The target was a DUF6894 domain-containing protein from Mesorhizobium.

Target sequence: MARFFFDLTDNGTSFPDTEGTDLPSLEAAEDEAARALLEIARDNMPDGAYRQVVLHVHDGTSAPVFVVKVTFELMRNGSLPARSV

Starting antibody Fv, numbered sequentially along each chain: VH: EVQLVESGGGLVQPGGSLRLSCAASGFTIKYYYMNWVRQAPGKGLEWVGEIGNINDGDTTHYAESVKGRFTISRDDSKNSLYLQMNSLKTEDTAVYYCARLPRSGFESSFHGRRPSPWGQGTTVTVSS VL: DIVMTQTPLSLSVTPGQPASISCKSSQSVLPKGRRSRLNWVLQKPGQSPQRLIYEVSNRDSGVPDRFSGSGSGTDFTLKISRVEAEDVGVYYCMQTLSGATFGQGTKLEIK

Here is the predicted structure of the unmutated complex.
């Protein structure tokens, strides 16, 4: 068991995780982060033309262990590649 | 370990006032919706009110039965939640719990995956 | 306000037998994003309430798999596949879409 902290940013708004969660492995933490991120995206996207949600996962030390992110972007005619989409 | 500890309950006469406290540990209270819930003797659970997280502007909402008489506040420096109860009635006699009840919004569904702690409760008795 | 209605209000069960508790909300507890904010809470005798299930069907850590939640729209169900003596207490459904509101509670007893 190790304790992981899941700091959230949502379009730059910070939601630090000061509580942490005990998980049996790094793989379990990756699965939890991915599952949680997709649910957050489902609940909050789309909202406007751009939204980025990021989980910065760390073990209580100064360096993150991994990061997962989802970006929603609505690209209109002026920003689309002409032929490749 | 995530914990909530209520205090400040006691005996008070109708029309009186009382202030309840809830000390949080193991998490930073301002990032979460926090709630007061009460239970009258022999009765079910009744929601009293909530205070939103700092990113939602600390918005408060109350049950109709307490609106205008009760005020919820938070002191971030003490990591504590408060319930100010004014114009108390005998119907307010109950055990009062503070609880972290996850909500949707910018907190996201991730907070729903976390423990939903309740305190041990503090007893308020309003009688003549 | 969203009114939560539970049935039955009292339930007496022989150990090892199943139990089922129904909860009906006066309006949808499904926010945009399609996850119903319906929870189940247990209060064991002499204890503080504790959450068992969040978002209809997700068990909290440490909750046995004999507990299951289901439902959609306004109709929700908690099932216990095999009731054990430690399951006695009062079960509440609770919505957390708009504030929080509780059902009346269902008292579970062992025959």
């Amino acid at each position: 068991m190790a304790r992981f902290f899941f700091d959230l940013t949502d379009n730059g708004t910070s939601f630090p995780d000061t509580e942490g969660t005990d998980l049996p492995s790094l793989e379990a933490a990756e699965d939890e982060a991915a599952r949680a991120l997709l649910e957050i995206a489902r609940d909050n996207m789309p909202d406007g033309a751009y939204r980025q949600v990021v989980l910065h996962v760390h073990d209580g030390t100064s360096a993150p262990v991994f990061v997962v992110k989802v970006t929603f972007e609505l690209m209109r005619n002026g920003s689309l590649p002409a032929r490749s989409v | 370990e995530v914990q909530l500890v209520e205090s400040g309950g006691g005996l008070v006469q109708p029309g009186g006032s009382l202030r309840l406290s809830c000390a949080a540990s193991g998490f930073t209270i301002k990032y979460y919706y926090m709630n007061w819930v009460r239970q009258a003797p022999g009765k079910g659970l009744e929601w009293v009110g909530e205070i939103g997280n700092i990113n939602d502007g600390d918005t408060t909402h109350y049950a109709e039965s307490v609106k205008g008489r009760f005020t919820i506040s938070r002191d971030d420096s003490k990591n504590s939640l408060y319930l100010q109860m004014n114009s108390l009635k005998t119907e307010d006699t109950a055990v009062y719990y503070c609880a972290r009840l996850p909500r949707s919004g910018f907190e996201s569904s991730f907070h729903g995956r976390r423990p939903s702690p309740w305190g041990q409760g503090t007893t308020v008795t309003v009688s003549s | 306000d969203i009114v939560m209605t539970q049935t039955p209000l009292s339930l007496s069960v022989t150990p090892g037998q199943p139990a089922s508790i129904s909860c009906k909300s006066s309006q949808s507890v499904l926010p945009k994003g399609r996850r119903s904010r319906l929870n189940w809470v247990l209060q064991k005798p002499g204890q503080s309430p504790q959450r068992l299930i969040y978002e209809v069907s997700n068990r909290d850590s440490g909750v046995p798999d004999r507990f299951s939640g289901s439902g959609s729209g306004t109709d929700f169900t908690l099932k216990i596949s095999r009731v054990e003596a430690e399951d006695v207490g009062v079960y509440y459904c609770m919505q957390t879409l708009s504030g929080a509101t509780f059902g009346q509670g269902t008292k579970l007893e062992i025959k």

All structures and changes in binding described here were computational predictions, not laboratory measurements.

## Mutant 1: heavy Gly105Gln

Heavy Gly105, a CDR-H3 residue that only grazed target Asn44, was replaced with glutamine. The mutant ranked better than the starting Fv and became the working design. Gln105 packed against target Asp43, while light Arg37 lost its salt bridge to that residue. The added side chain probably filled space beside the target helix.

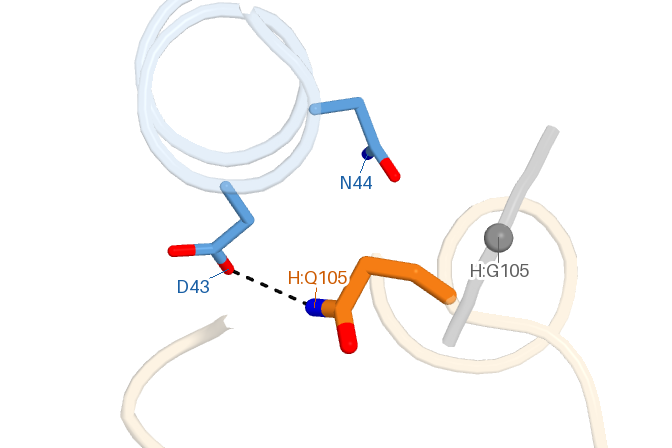
Heavy Gly105Gln beside target Asp43 and Asn44, with the old residue in gray, the new in orange and the target's in blue. Only one of the repeated predictions is pictured each time, with dashes for its possible hydrogen bonds; the description keeps to bonds found in a majority of the models.

## Mutant 2: heavy Arg114His

Heavy Arg114 in CDR-H3 formed a salt bridge with target Asp17, lay against Glu19 and Gly20, and hydrogen-bonded to Thr21 and the Gly20 backbone. With histidine in its place, computed binding went down, and arginine was retained. His114 kept only the packing against Glu19, presumably being too short and too weakly charged to sustain the polar network.

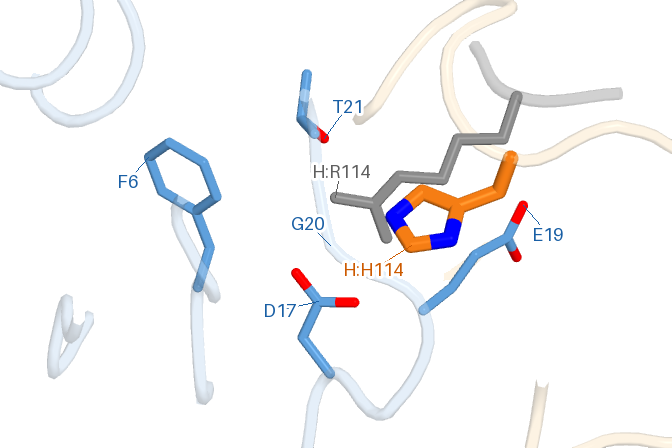
Heavy Arg114His with target Phe6, Asp17, Glu19, Gly20 and Thr21.

## Mutant 3: heavy Phe106Tyr and Ser109Ala

Two CDR-H3 residues changed together: heavy Phe106, which touched target Leu8, Asp10 and Phe15, and heavy Ser109, which touched Ile40. The mutant outperformed the working design in silico, and both mutations were carried forward. Tyr106 packed against target Leu8 and Ile40, while Ala109 kept the Ile40 contact and hydrogen-bonded through its backbone to target Arg35. Alanine may have suited this nonpolar surface better than serine, although neither mutation was tested alone.

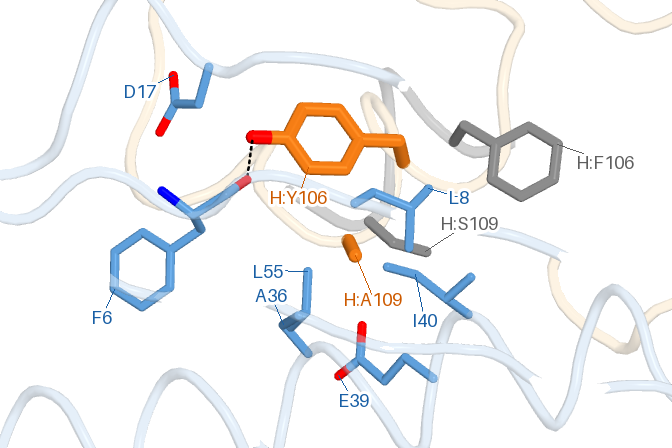
Heavy Phe106Tyr and Ser109Ala among target residues including Phe6, Leu8, Ala36 and Ile40.

## Mutant 4: heavy Tyr32Leu and Arg114Glu

Heavy Tyr32 in CDR-H1 merely brushed target Asp17 and Glu19, whereas heavy Arg114 formed salt bridges with both. Changing them to leucine and glutamate was predicted to impair binding severely, and neither was kept. The Fv could no longer be placed reliably. Repulsion between Glu114 and the acidic target loop was a plausible cause, but Leu32 may have contributed.

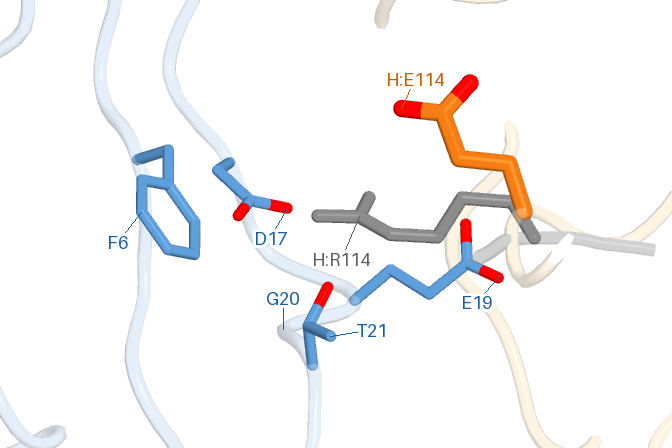
Heavy Arg114Glu overlaid on the earlier pose, near target Asp17, Glu19, Gly20 and Thr21.

## Mutant 5: heavy Arg100Glu

This mutation reversed the charge of heavy Arg100 in CDR-H3, a salt-bridge partner of target Glu19. The mutant ranked far worse and was discarded. No dependable pose emerged, which was consistent with an attraction to Glu19 having turned into a repulsion.

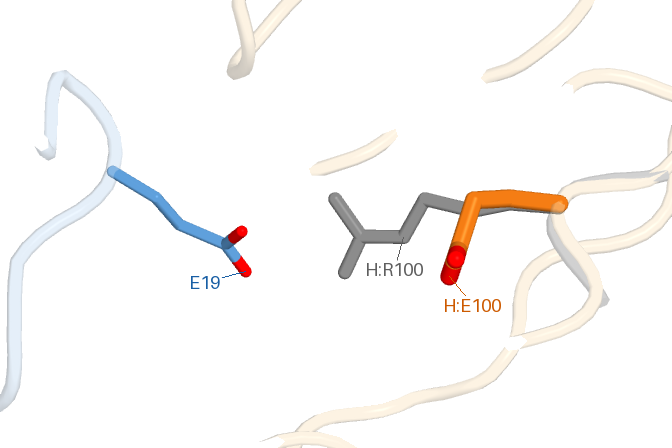
Heavy Arg100Glu superimposed on the earlier pose, beside target Glu19.

## Mutant 6: heavy Tyr31Arg

Arginine replaced heavy Tyr31, a CDR-H1 residue resting on target Pro16. Computed binding fell sharply, so tyrosine stayed. The modelled complex was too uncertain to yield contacts. Aromatic rings stack well against proline, and a flexible, charged side chain probably could not supply the same surface.

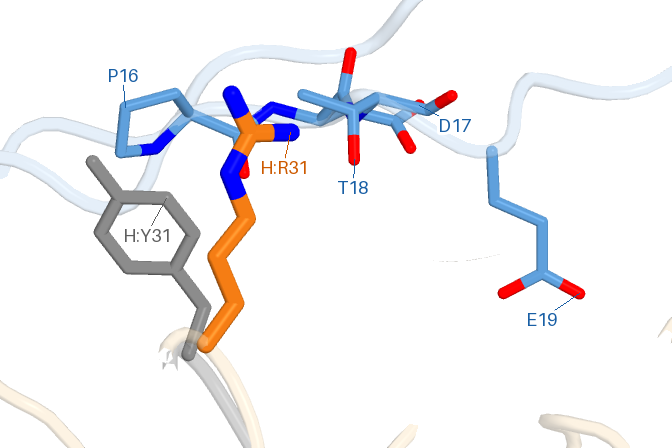
Heavy Tyr31Arg laid over the earlier pose, with target Pro16, Asp17, Thr18 and Glu19.

## Mutant 7: heavy Tyr31Lys

The same heavy-chain tyrosine, still against target Pro16, was next changed to lysine. This mutant also underperformed in silico by a wide margin and was dropped. Its placement was again unresolved. Together, the two substitutions suggested that positive charge could not compensate for the ring, despite the acidic target residues nearby.

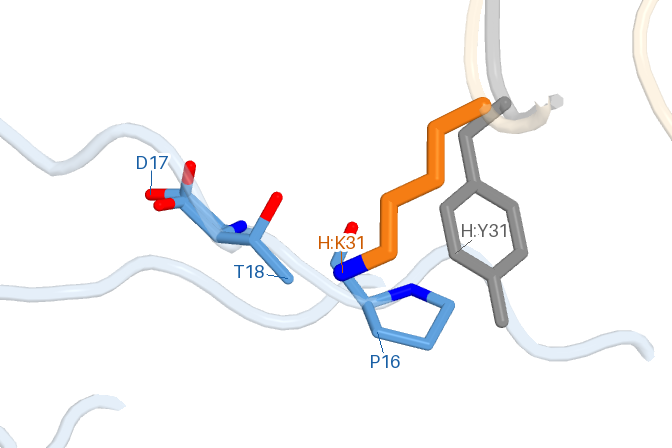
Heavy Tyr31Lys overlaid on the earlier pose, with target Pro16, Asp17 and Thr18.

## Mutant 8: heavy Thr28His and Tyr106Ser

Heavy Thr28 in CDR-H1 held target Thr18 through packing and through backbone and side-chain hydrogen bonds, while heavy Tyr106 covered target Leu8 and Ile40. With histidine and serine substituted, the Fv ranked far worse, and the pair was rejected. Neither new residue engaged the target consistently. The pose shifted, and heavy Asn55 and Gln105 lost contacts. Disruption of either the polar or the hydrophobic attachment could have been responsible.

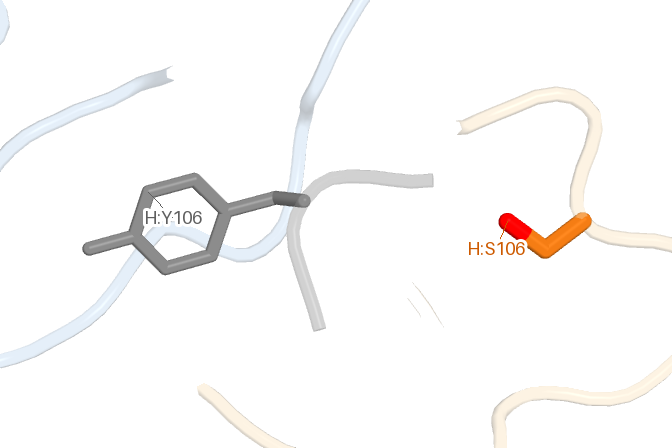
Heavy Tyr106Ser, with the old binder laid onto the new pose and no target residue close enough to draw.

## Mutant 9: heavy Gln105Arg

Heavy Gln105, then lying against target Asp43 and Asn44, was mutated to arginine. Computed binding was essentially unchanged, and glutamine remained. Arg105 formed a salt bridge with target Asp10 and a hydrogen bond with Asn44, but also approached target Arg51, whose like charge may have cancelled those gains.

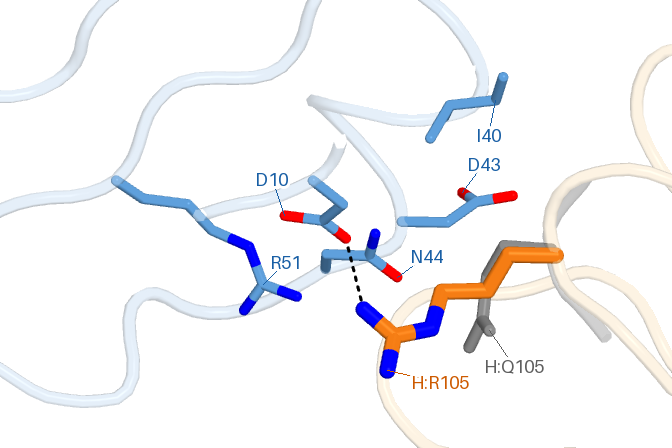
Heavy Gln105Arg with target Asp10, Ile40, Asp43, Asn44 and Arg51.

## Mutant 10: heavy Thr28Asp and Gln105Gly

Aspartate replaced heavy Thr28, the partner of target Thr18, and heavy Gln105, beside Asp43 and Asn44, reverted to glycine. The combination was predicted to impair binding and was set aside. Asp28 preserved the interactions with Thr18, whereas Gly105 made no lasting contact. Since glycine had already ranked below glutamine, the reversion was the likelier cause, though a cost from Asp28 was not excluded.

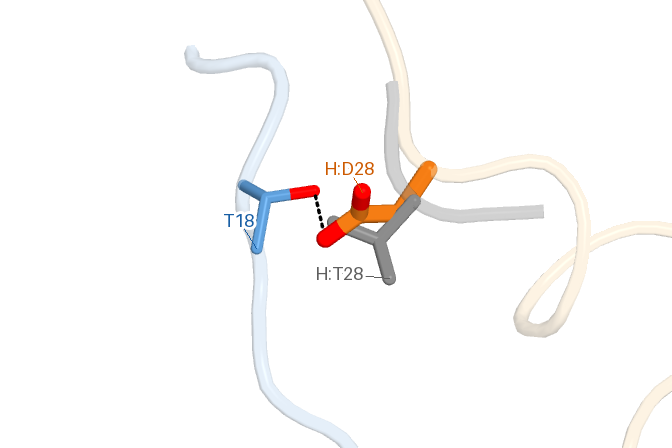
Heavy Thr28Asp beside target Thr18.

## Mutant 11: heavy Gln105Pro

Proline was substituted for heavy Gln105 at its contact with target Asp43 and Asn44. Computed binding went up, and the mutation entered the working design. Pro105 retained both contacts and added target Ile40. Elsewhere, heavy Phe27 and Tyr32 gained contacts with target Glu19, while heavy Asn55 lost those with Thr13 and Ser14. The compact ring probably fitted the helix surface and may have stiffened CDR-H3.

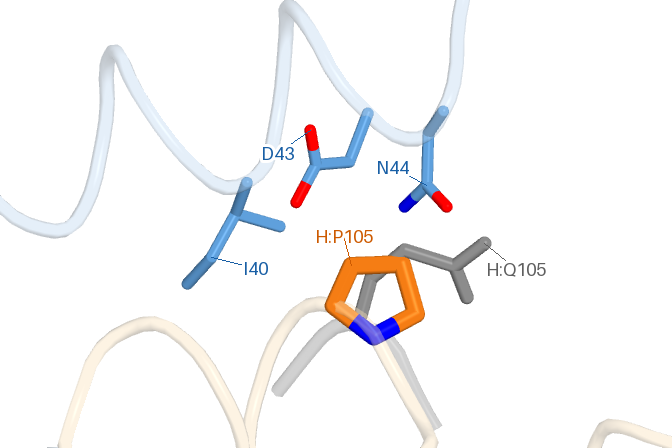
Heavy Gln105Pro with target Ile40, Asp43 and Asn44.

## Mutant 12: heavy Phe110Leu and light Gly33Asn

Heavy Phe110 in CDR-H3 packed against target Phe6 and Ala36, and light Gly33 in CDR-L1 scarcely reached target Arg42. Exchanging them for leucine and asparagine gave a mutant that ranked far worse and was not retained. Leu110 still touched Phe6 and Ala36, and Asn33 hydrogen-bonded to target Asp43. However, the hydrogen bonds from heavy Tyr106 to the target Phe6 backbone and from heavy Ala109 to target Arg35 disappeared. The smaller leucine may have unsettled CDR-H3, but the two mutations' effects could not be separated.

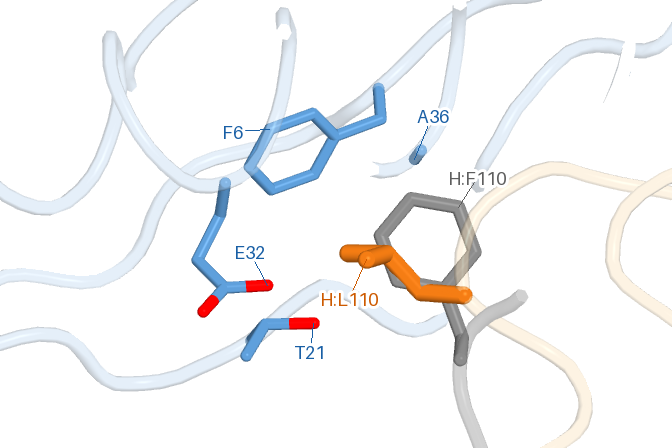
Heavy Phe110Leu with target Phe6, Thr21, Glu32 and Ala36.

## Mutant 13: heavy Pro105Phe

Phenylalanine replaced heavy Pro105, which sat against target Ile40, Asp43 and Asn44. The mutant underperformed in silico, leaving proline in place. Phe105 kept those partners and also reached target Leu8 and Phe15, so the contacts did not explain the decline. Proline's constraint on the backbone may have mattered more.

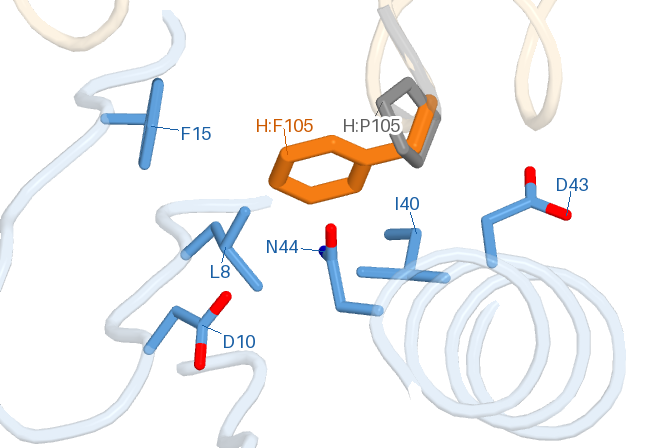
Heavy Pro105Phe with target Leu8, Asp10, Phe15, Ile40, Asp43 and Asn44.

## Mutant 14: heavy Pro105Tyr and Arg114Asn

Heavy Pro105, on the target helix, became tyrosine, and heavy Arg114, which engaged target Asp17, Glu19, Gly20 and Thr21, became asparagine. Computed binding dropped steeply, and both mutations were discarded. Tyr105 touched only target Asn44, and Asn114 hardly reached the acidic loop. Loss of the arginine network probably contributed, as with histidine, and so may the removal of proline.

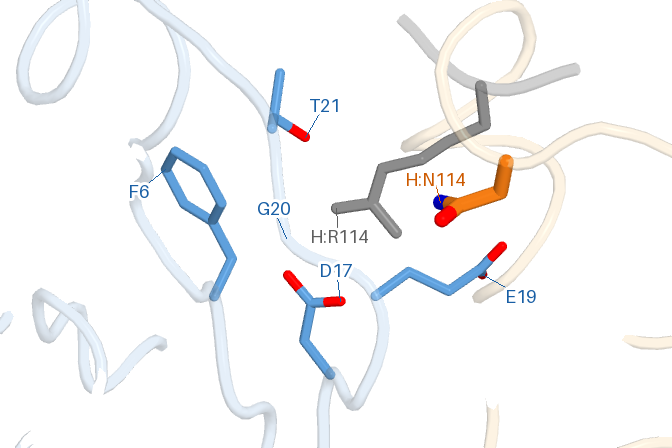
Heavy Arg114Asn with target Phe6, Asp17, Glu19, Gly20 and Thr21.

## Mutant 15: heavy Ala109Val

Heavy Ala109, which packed against target Ala36 and Ile40 and bonded through its backbone to target Arg35, was enlarged to valine. The mutant ranked worse, and alanine was kept. Val109 made the same contacts, but heavy Tyr106 switched its hydrogen bond from the target Phe6 backbone to Asp10, and heavy Phe27 lost Glu19. As alanine had also replaced serine in a better-ranked pair, the site seemed to favor a very small side chain.

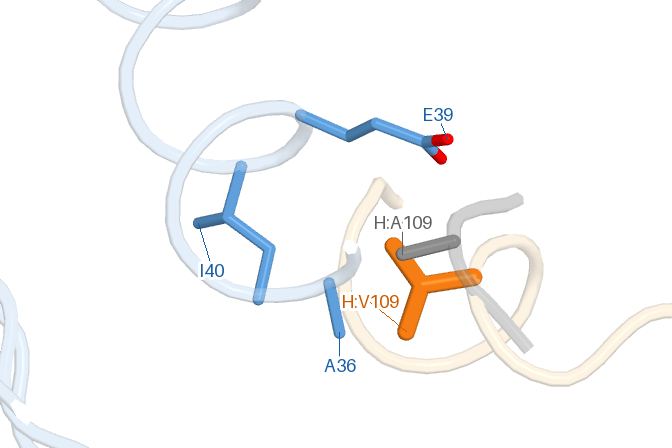
Heavy Ala109Val with target Ala36, Glu39 and Ile40.

## Mutant 16: light Pro31Tyr

Light Pro31 in CDR-L1, which had no persistent contact with the target, was changed to tyrosine. The mutation was predicted to improve binding and was adopted. Light Tyr31 packed against target Asp43, and light Arg35 no longer lay close to target Arg42, although heavy Tyr32 lost its hydrogen bond to Glu19. Added packing and reduced repulsion were both plausible explanations.

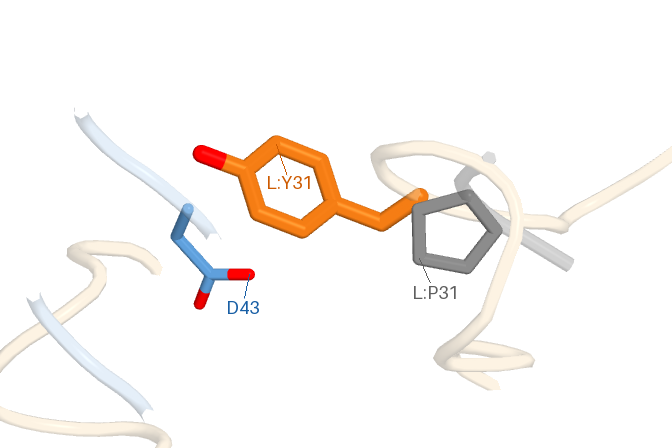
Light Pro31Tyr beside target Asp43.

## The final design and the target's preferences

The best design overall combined heavy Gly105Pro, Phe106Tyr and Ser109Ala with light Pro31Tyr. It ranked far better than the starting Fv, and its interface was predicted with confidence.

Final sequence: VH: EVQLVESGGGLVQPGGSLRLSCAASGFTIKYYYMNWVRQAPGKGLEWVGEIGNINDGDTTHYAESVKGRFTISRDDSKNSLYLQMNSLKTEDTAVYYCARLPRSPYESAFHGRRPSPWGQGTTVTVSS VL: DIVMTQTPLSLSVTPGQPASISCKSSQSVLYKGRRSRLNWVLQKPGQSPQRLIYEVSNRDSGVPDRFSGSGSGTDFTLKISRVEAEDVGVYYCMQTLSGATFGQGTKLEIK

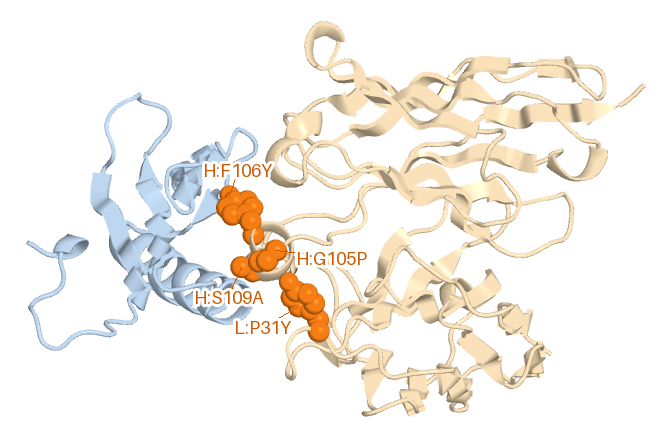
The final complex, with the target in pale blue, the binder in pale orange and side chains differing from the start as orange spheres.

At the target loop from Pro16 to Gly20, the predictions favored arginines at heavy 100 and 114 facing the acidic residues, and an aromatic ring at heavy 31 against Pro16. Heavy Thr28 supplied hydrogen bonds to Thr18. Across the target helix and neighboring strand, they favored proline at heavy 105 and alanine at 109, along with aromatic residues at 106 and 110, although the evidence for those two came only from double mutants. Near target Asp43 they favored tyrosine at light 31, while heavy Arg113 and light Arg34 and Arg35, never varied, paired with acidic residues along the helix.

The predictions argued against shortening heavy Arg114, placing acidic side chains opposite target Asp17 and Glu19, putting basic residues at heavy 31, and exchanging heavy Pro105 or Ala109 for bulkier residues, even where the original contacts survived.